User: The target is a DUF930 domain-containing protein from Stappiaceae, possibly a single domain of it, and the binder is a nanobody.

Target sequence: MRSNVDGVGHSRLQFCALEAMEQVGTYTQELRPDRLVPYALKTTVQNGLELYAPAGAVRSQGNWYELAYRCLLNEAGDRVMDFQFVLGPPVPENLWDDHGLAAVH

Starting nanobody: QVQLQESGGGLVQPGGSLRLSCTASESLSSFYKMGWYRQISGKERELVARILVAIGFADYSDSVKGRFTITRDNTKNTVYLQMNSLKRGDTAVYYCNALKTLDGKSIDIWGQGTQVTVSS

Predicted complex (target, then binder):
Amino acid sequence: MRSNVDGVGHSRLQFCALEAMEQVGTYTQELRPDRLVPYALKTTVQNGLELYAPAGAVRSQGNWYELAYRCLLNEAGDRVMDFQFVLGPPVPENLWDDHGLAAVH
Amino acid sequence: QVQLQESGGGLVQPGGSLRLSCTASESLSSFYKMGWYRQISGKERELVARILVAIGFADYSDSVKGRFTITRDNTKNTVYLQMNSLKRGDTAVYYCNALKTLDGKSIDIWGQGTQVTVSS
């Protein structure tokens, strides 16, 4: 049973971001995702149990790539039930600082 | 070579409707984004509507929100723009665009454009 008091460490954004990095890393051998900003270029959108990141970014080996995804959660918001994504082009370096996209640490 | 074929433009009265179609020569799943841009005479080409093909998320310019709807039909390799409540300011050449990511680079593919004229 989901606890409202204990949800601090696991948000819907966190569950979906972890799923996104795992899915990208499984999909391609060329990327080793190590960080994701769901709202990098546009805010996320929540519609019921669906969370959309239409303009996120994923970091691999010091470079950021555009990433969009749809994440369907269970009612408790702690389990990903369905997931789709698409990788986009590299995020231009001149946008990194303004969008909180660190190359390292 | 990817090709985009637009259709559905024409002359319509204010308040009327048109549906634009854009058919790609390959599967829509090969594109990151597809959408519509327009060029109003004397102005720069501007985004109208865009869809993230894999996830079905649509985005619209503020000037068309609530009036235009972008949809896709993967079985026909076609993206549609339903344009309702048309205004004289919607008069433009409408271009279909598809964005493809190849070897870490973005490649834009453009149709030849279709004229939409809203006139009484």

Where do they meet?

Advisor: The site lies mostly on the target's strands. In the binder's CDR1, Tyr32 hydrogen-bonds to target Glu66 and lies along Val86 to Pro89. In CDR2, Leu52, Ala54, Ile55 and Phe57 cover a largely nonpolar surface, while Asp59 forms a salt bridge with target Lys42. In CDR3, Thr101 and Ser106 meet target Gly88 and Pro89, respectively.

Numbering is sequential along each chain and follows no antibody scheme. All structures and binding outcomes here are computed, not measured.

User: With the starting design as the baseline, does I55L make the binder less sticky?

Advisor: No, it is predicted to be about equally sticky, so the baseline stays. Leucine keeps target Ala68, Tyr69 and Gln84 and trades Arg70 for Val86. Binder Leu52 also switches to Val86, leaving Pro54 and Ala68, and binder Phe57 loses Val45. The patch seems able to repack around a similar nonpolar side chain.

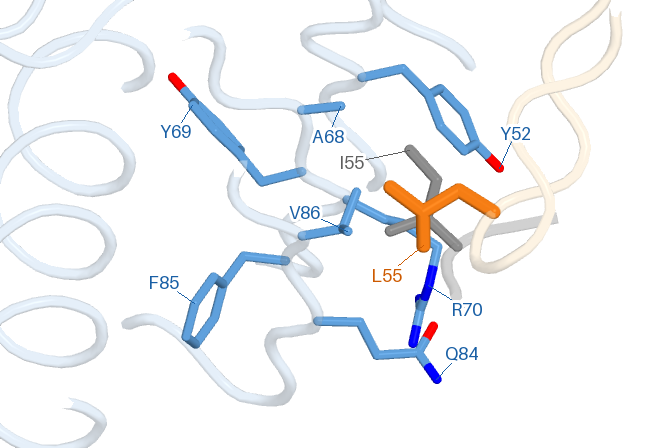
I55L near target Ala68, Tyr69, Arg70, Gln84 and Val86, with the old side chain gray, the new one orange and target residues blue. Throughout, dashed lines are the polar contacts of just the one model drawn; some don't hold up in repeat predictions, and the text doesn't count them.

User: Are I55P and F57L tolerated without loss of affinity?

Advisor: No, predicted affinity falls sharply. Binder Ile55 normally covers target Ala68 to Arg70 and Gln84, and Phe57 covers Val45, Tyr52 and Pro54, but the variant has no reliable placement. Proline may distort CDR2, or leucine may fill the ring's space poorly.

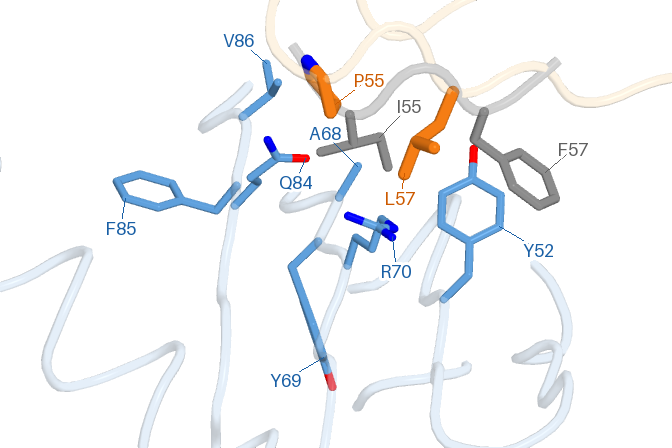
I55P and F57L near target Tyr52, Ala68, Arg70 and Gln84.

User: Estimate whether Y32K with A54V improves, impairs or maintains binding.

Advisor: It is predicted to impair binding severely, leaving the new contacts uncertain. Lysine could in principle pair with target Glu66, but it lacks the flat ring that binder Tyr32 lays on the strand. Valine might also crowd target Val86.

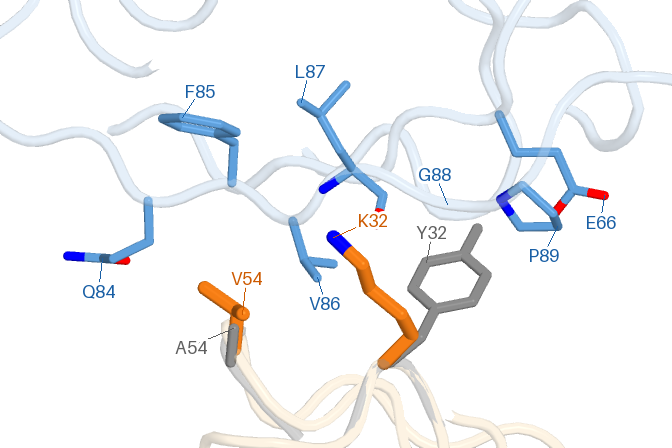
Y32K and A54V overlaid on the earlier pose, near target Glu66 and Val86.

User: Is the L52I variant a stronger or weaker binder than the baseline?

Advisor: Much stronger in the prediction, and it becomes the baseline. Isoleucine touches target Pro54 and Ala68 just as leucine does, and binder Tyr32 loses its contact with Leu87, so the contacts do not explain the gain. Branching closer to the backbone may fit better or steady CDR2.

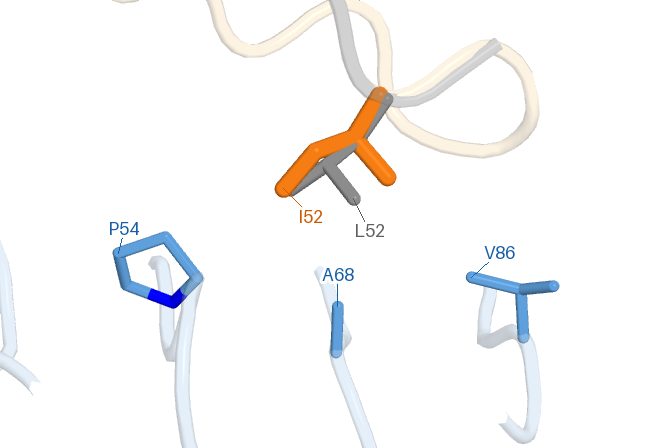
L52I beside target Pro54, Ala68 and Val86.

User: Imagine a variant differing from this baseline only by I107T. How does its affinity compare?

Advisor: Predicted affinity is roughly unchanged, and the change is not kept. Neither side chain at this CDR3 position makes lasting contact with the target, which probably explains the indifference.

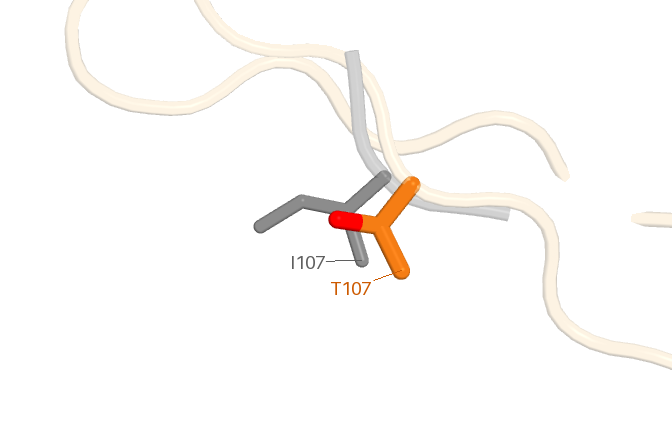
I107T, with no target residue near enough to draw.

User: With T101V and G104F, does the binder become less sticky?

Advisor: No, it is predicted to become stickier, and both changes join the baseline. Binder Val101 keeps threonine's contacts with target Gly88 and Pro89. Where Gly104 only grazes target Pro89 and Pro90, Phe104 rests against Glu30, Leu31, Tyr65 and Pro90. The added ring plausibly buries more surface, although neither change is tested alone.

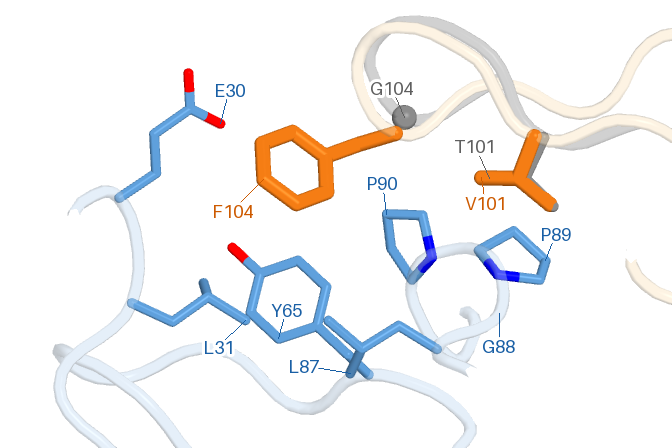
T101V and G104F near target Glu30, Leu31, Tyr65 and Gly88 to Pro90.

User: Are Y32E, F57H and S106A tolerated together?

Advisor: No, the modelled loss of affinity is large, and no dependable pose emerges. Glutamate would put a negative charge near target Glu66, tyrosine's hydrogen-bond partner, while histidine offers a more polar ring to target Val45, Tyr52 and Pro54. Binder Ser106 only brushes Pro89 in the baseline, but its share cannot be separated.

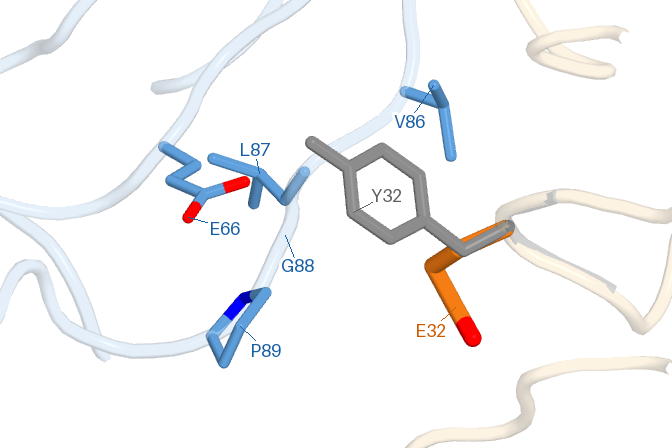
Y32E overlaid on the earlier pose, near target Glu66 and Val86 to Pro89.

User: Does K33Y with V53P improve, impair or maintain binding?

Advisor: It is expected to impair binding greatly. Neither original residue touches the target steadily, and afterward Tyr33 merely skims target Pro54 while Pro53 still has no regular partner. Yet the binder shifts, and its Tyr32 loses both the Glu66 hydrogen bond and the Pro89 contact. One or both positions may help hold the binding loops in shape.

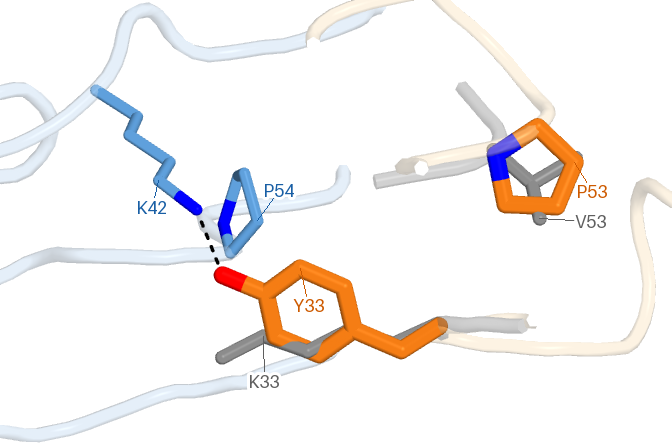
K33Y and V53P near target Lys42 and Pro54, with the old binder overlaid on the new pose.

User: Is the variant with Y32D and F57R stronger or weaker than the baseline?

Advisor: Far weaker by prediction, with no trustworthy arrangement of the complex. Aromatic residues give way to charged ones. Aspartate may be repelled by target Glu66, and arginine probably suits the surface around target Val45 and Pro54 poorly.

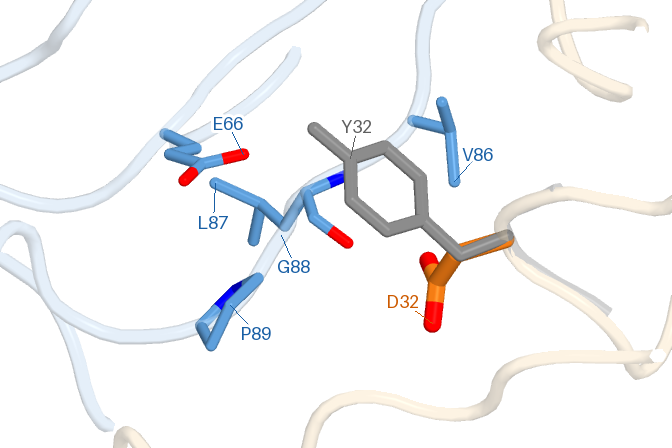
Y32D overlaid on the earlier pose, beside target Glu66 and Val86 to Pro89.

User: Suppose only F57L and S106R differ from the baseline. How does affinity compare?

Advisor: Computed affinity is much lower, and the binder sits differently. Its Leu57 is away from phenylalanine's patch and just grazes target Arg79. Arg106 exchanges serine's light touch on Pro89 for target Leu18, Met21 and Asp34, with a salt bridge to Glu22 and a backbone hydrogen bond to Asp34. These new contacts apparently do not make up for leaving the original pose.

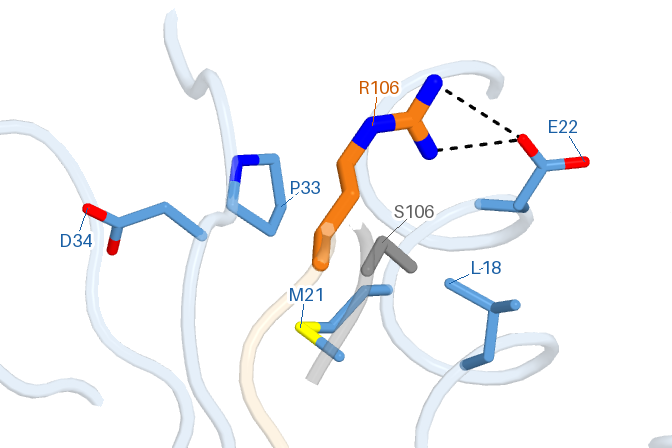
S106R near target Leu18, Met21, Glu22 and Asp34, with the old binder overlaid on the new pose.

User: Do L28I, A54K and A58P make the binder less sticky?

Advisor: No, it is modelled as stickier, and all three are carried forward. Binder Lys54 leans on target Val86 as alanine does, while positions 28 and 58 have no consistent target contact before or after. The contacts leave the gain unexplained. Lysine's longer chain might cover Val86 better, or proline might stiffen CDR2.

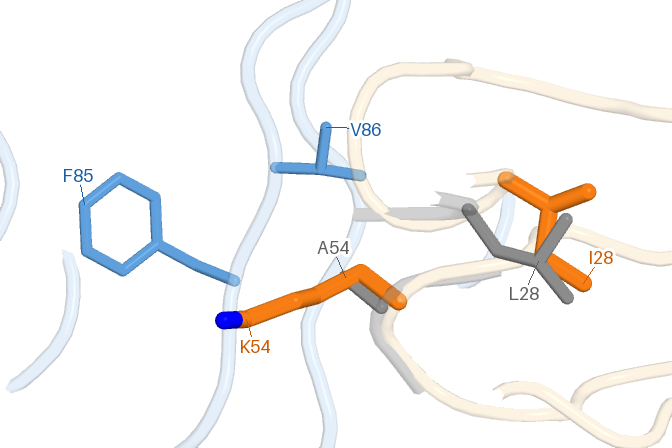
A54K and L28I, with target Phe85 and Val86.

User: Can the new baseline take Y32R, K33Y and K54A without losing affinity?

Advisor: No, predicted affinity drops steeply, and the binder cannot be placed with confidence. Alanine at 54 is present in earlier baselines, so suspicion falls more on losing Tyr32's ring and hydrogen bond, or on replacing binder Lys33, which lightly touches target Glu66.

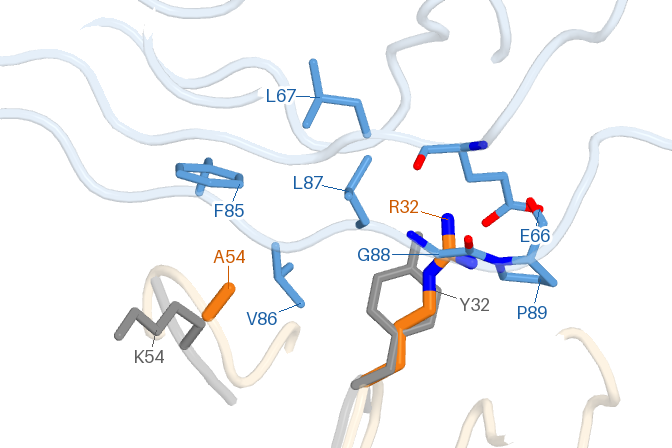
Y32R and K54A overlaid on the earlier pose, near target Glu66, Val86 and Pro89.

User: Estimate the effect of F57S with F104W on binding.

Advisor: Binding is predicted to suffer greatly, and the pose is uncertain. Serine is probably too small and polar to cover target Val45, Tyr52 and Pro54. Tryptophan may be too bulky for Phe104's place by target Tyr65 and Pro90, but this pair cannot show that.

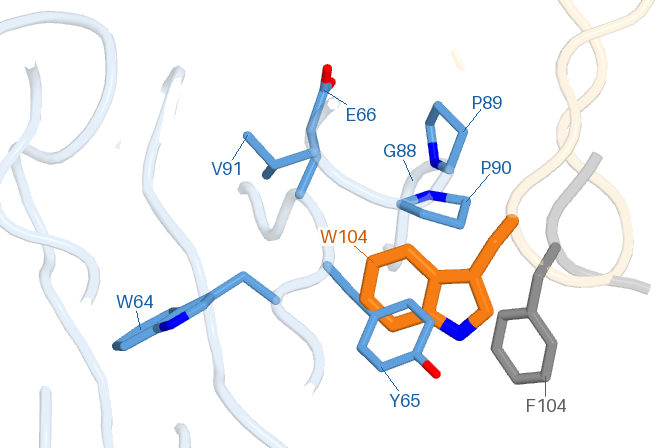
F104W overlaid on the earlier pose, near target Trp64, Tyr65 and Pro90.

User: Do Y32K, K54A and L102I give a stronger or weaker binder?

Advisor: A much weaker one is predicted, without a reliable pose. Binder Leu102 has no steady contact to lose, and alanine at 54 can still reach target Val86. Removing tyrosine from beside target Glu66, Gly88 and Pro89 is the likeliest cause, though it is not isolated.

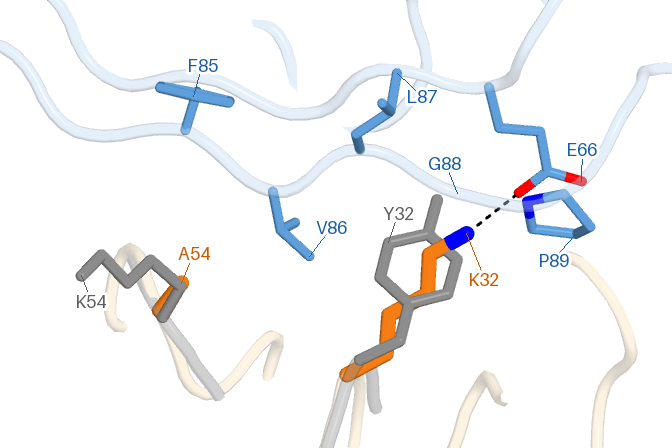
Y32K and K54A near target Glu66 and Phe85 to Pro89.

User: Imagine V101L as the only change. How does affinity compare with the baseline?

Advisor: Predicted affinity is far lower. Leucine still meets target Gly88 and Pro89, but binder Phe104 loses contact with Glu30. Valine and the earlier threonine are both compact and branch near the backbone, so the longer leucine may push CDR3 out of position.

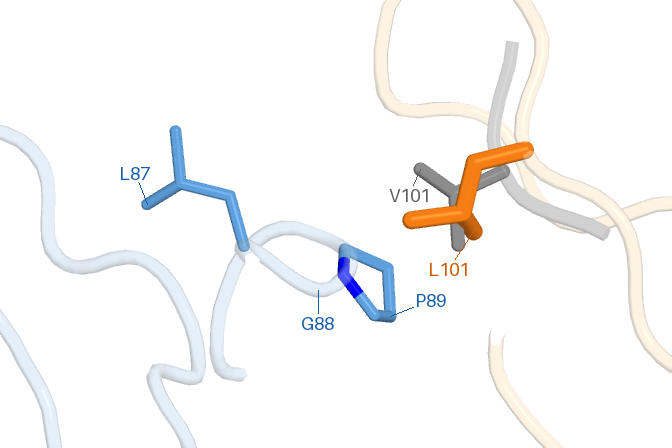
V101L beside target Leu87, Gly88 and Pro89.

User: With I52H, does the binder become less sticky?

Advisor: Yes, much less sticky in the prediction. Histidine keeps target Ala68 and replaces packing against Pro54 with a hydrogen bond to its backbone. Binder Lys54 loses Val86, while Tyr32 gains Leu87. The hydrogen bond apparently cannot repay the loss of isoleucine's nonpolar fit.

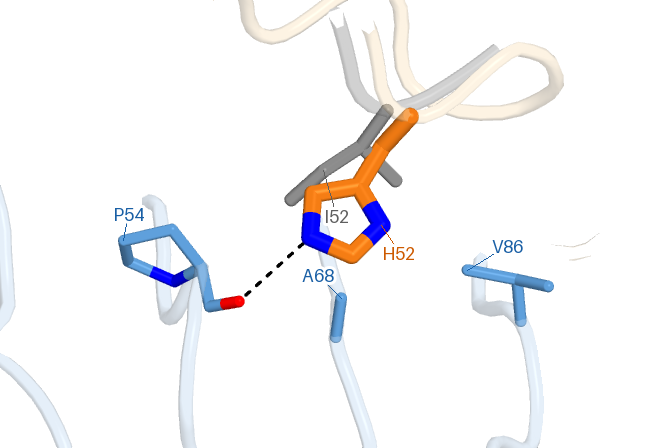
I52H beside target Pro54, Ala68 and Val86.

User: Are F57Y, V101I and S106T tolerated without loss of affinity?

Advisor: No, computed affinity falls a long way, and there is no dependable pose to explain why. Each change is conservative but adds bulk. The hydroxyl might fit poorly by target Val45 and Tyr52, or the larger CDR3 residues might crowd target Gly88 and Pro89.

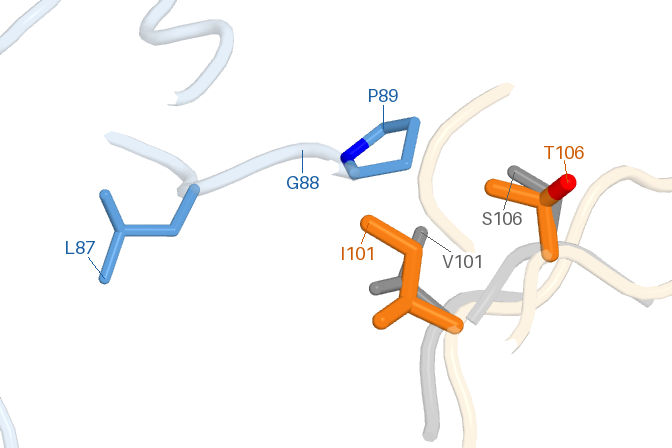
V101I and S106T overlaid on the earlier pose, near target Leu87 to Pro89.

User: Does Y32I with S106D improve, impair or maintain binding?

Advisor: It is predicted to impair binding heavily, with the placement left unresolved. Isoleucine is nonpolar but cannot supply tyrosine's hydrogen bond to target Glu66 or its flat face. Aspartate would also bring a charge near target Pro89, so either change may contribute.

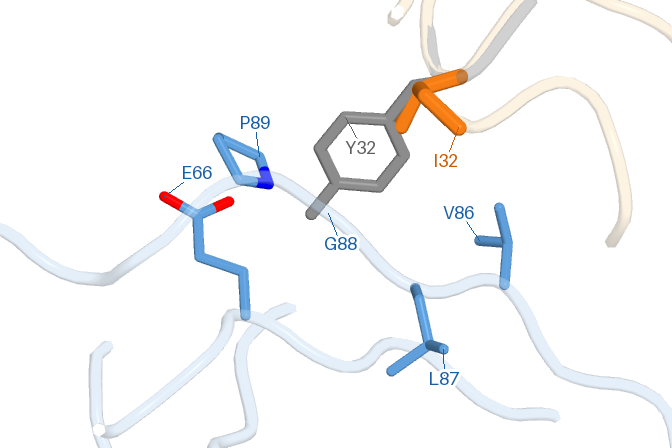
Y32I overlaid on the earlier pose, near target Glu66 and Val86 to Pro89.

User: Which design is best overall?

Advisor: The one carrying L28I, L52I, A54K, A58P, T101V and G104F. It is predicted to bind far better than the start, and its interface is modelled with confidence.

Final sequence: QVQLQESGGGLVQPGGSLRLSCTASESISSFYKMGWYRQISGKERELVARIIVKIGFPDYSDSVKGRFTITRDNTKNTVYLQMNSLKRGDTAVYYCNALKVLDFKSIDIWGQGTQVTVSS

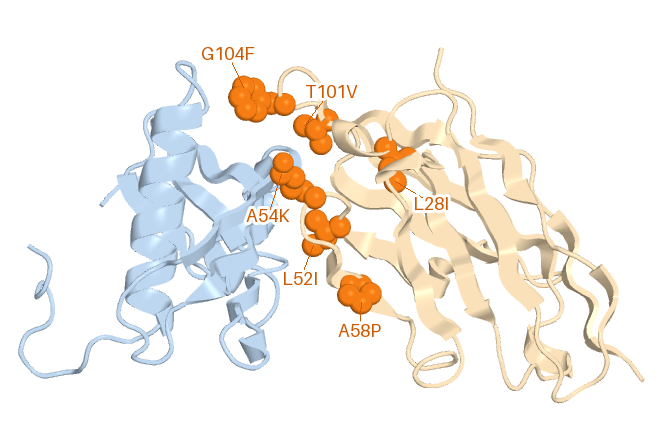
The whole final complex, with the target pale blue, the binder pale orange and side chains that differ from the start as orange spheres.

User: What does this target want from a binder?

Advisor: The predictions favor aromatic rings and closely fitted nonpolar side chains. Binder Tyr32 hydrogen-bonds to target Glu66 and lies on Val86, Gly88 and Pro89, while binder Phe57 covers Val45, Tyr52 and Pro54. Every variant replacing either fares far worse, though always alongside other changes.

At binder position 52, isoleucine is favored over leucine or histidine against target Pro54 and Ala68, whereas position 55 accepts isoleucine or leucine. In CDR3, the favored pair is a compact Val101 on target Gly88 and Pro89, with Phe104 reaching Glu30, Leu31, Tyr65 and Pro90. Binder Lys54, on target Val86, is favored as a set with Ile28 and Pro58. Binder Asp59 pairs with target Lys42, and binder Arg50 puts a positive charge close to that same lysine, but neither position is tested.

The predictions argue against charged or smaller replacements for binder Tyr32 and Phe57, a polar ring at 52 and extra length at 101. They also disfavor K33Y with V53P, a warning that residues with little target contact may still hold the interface in place.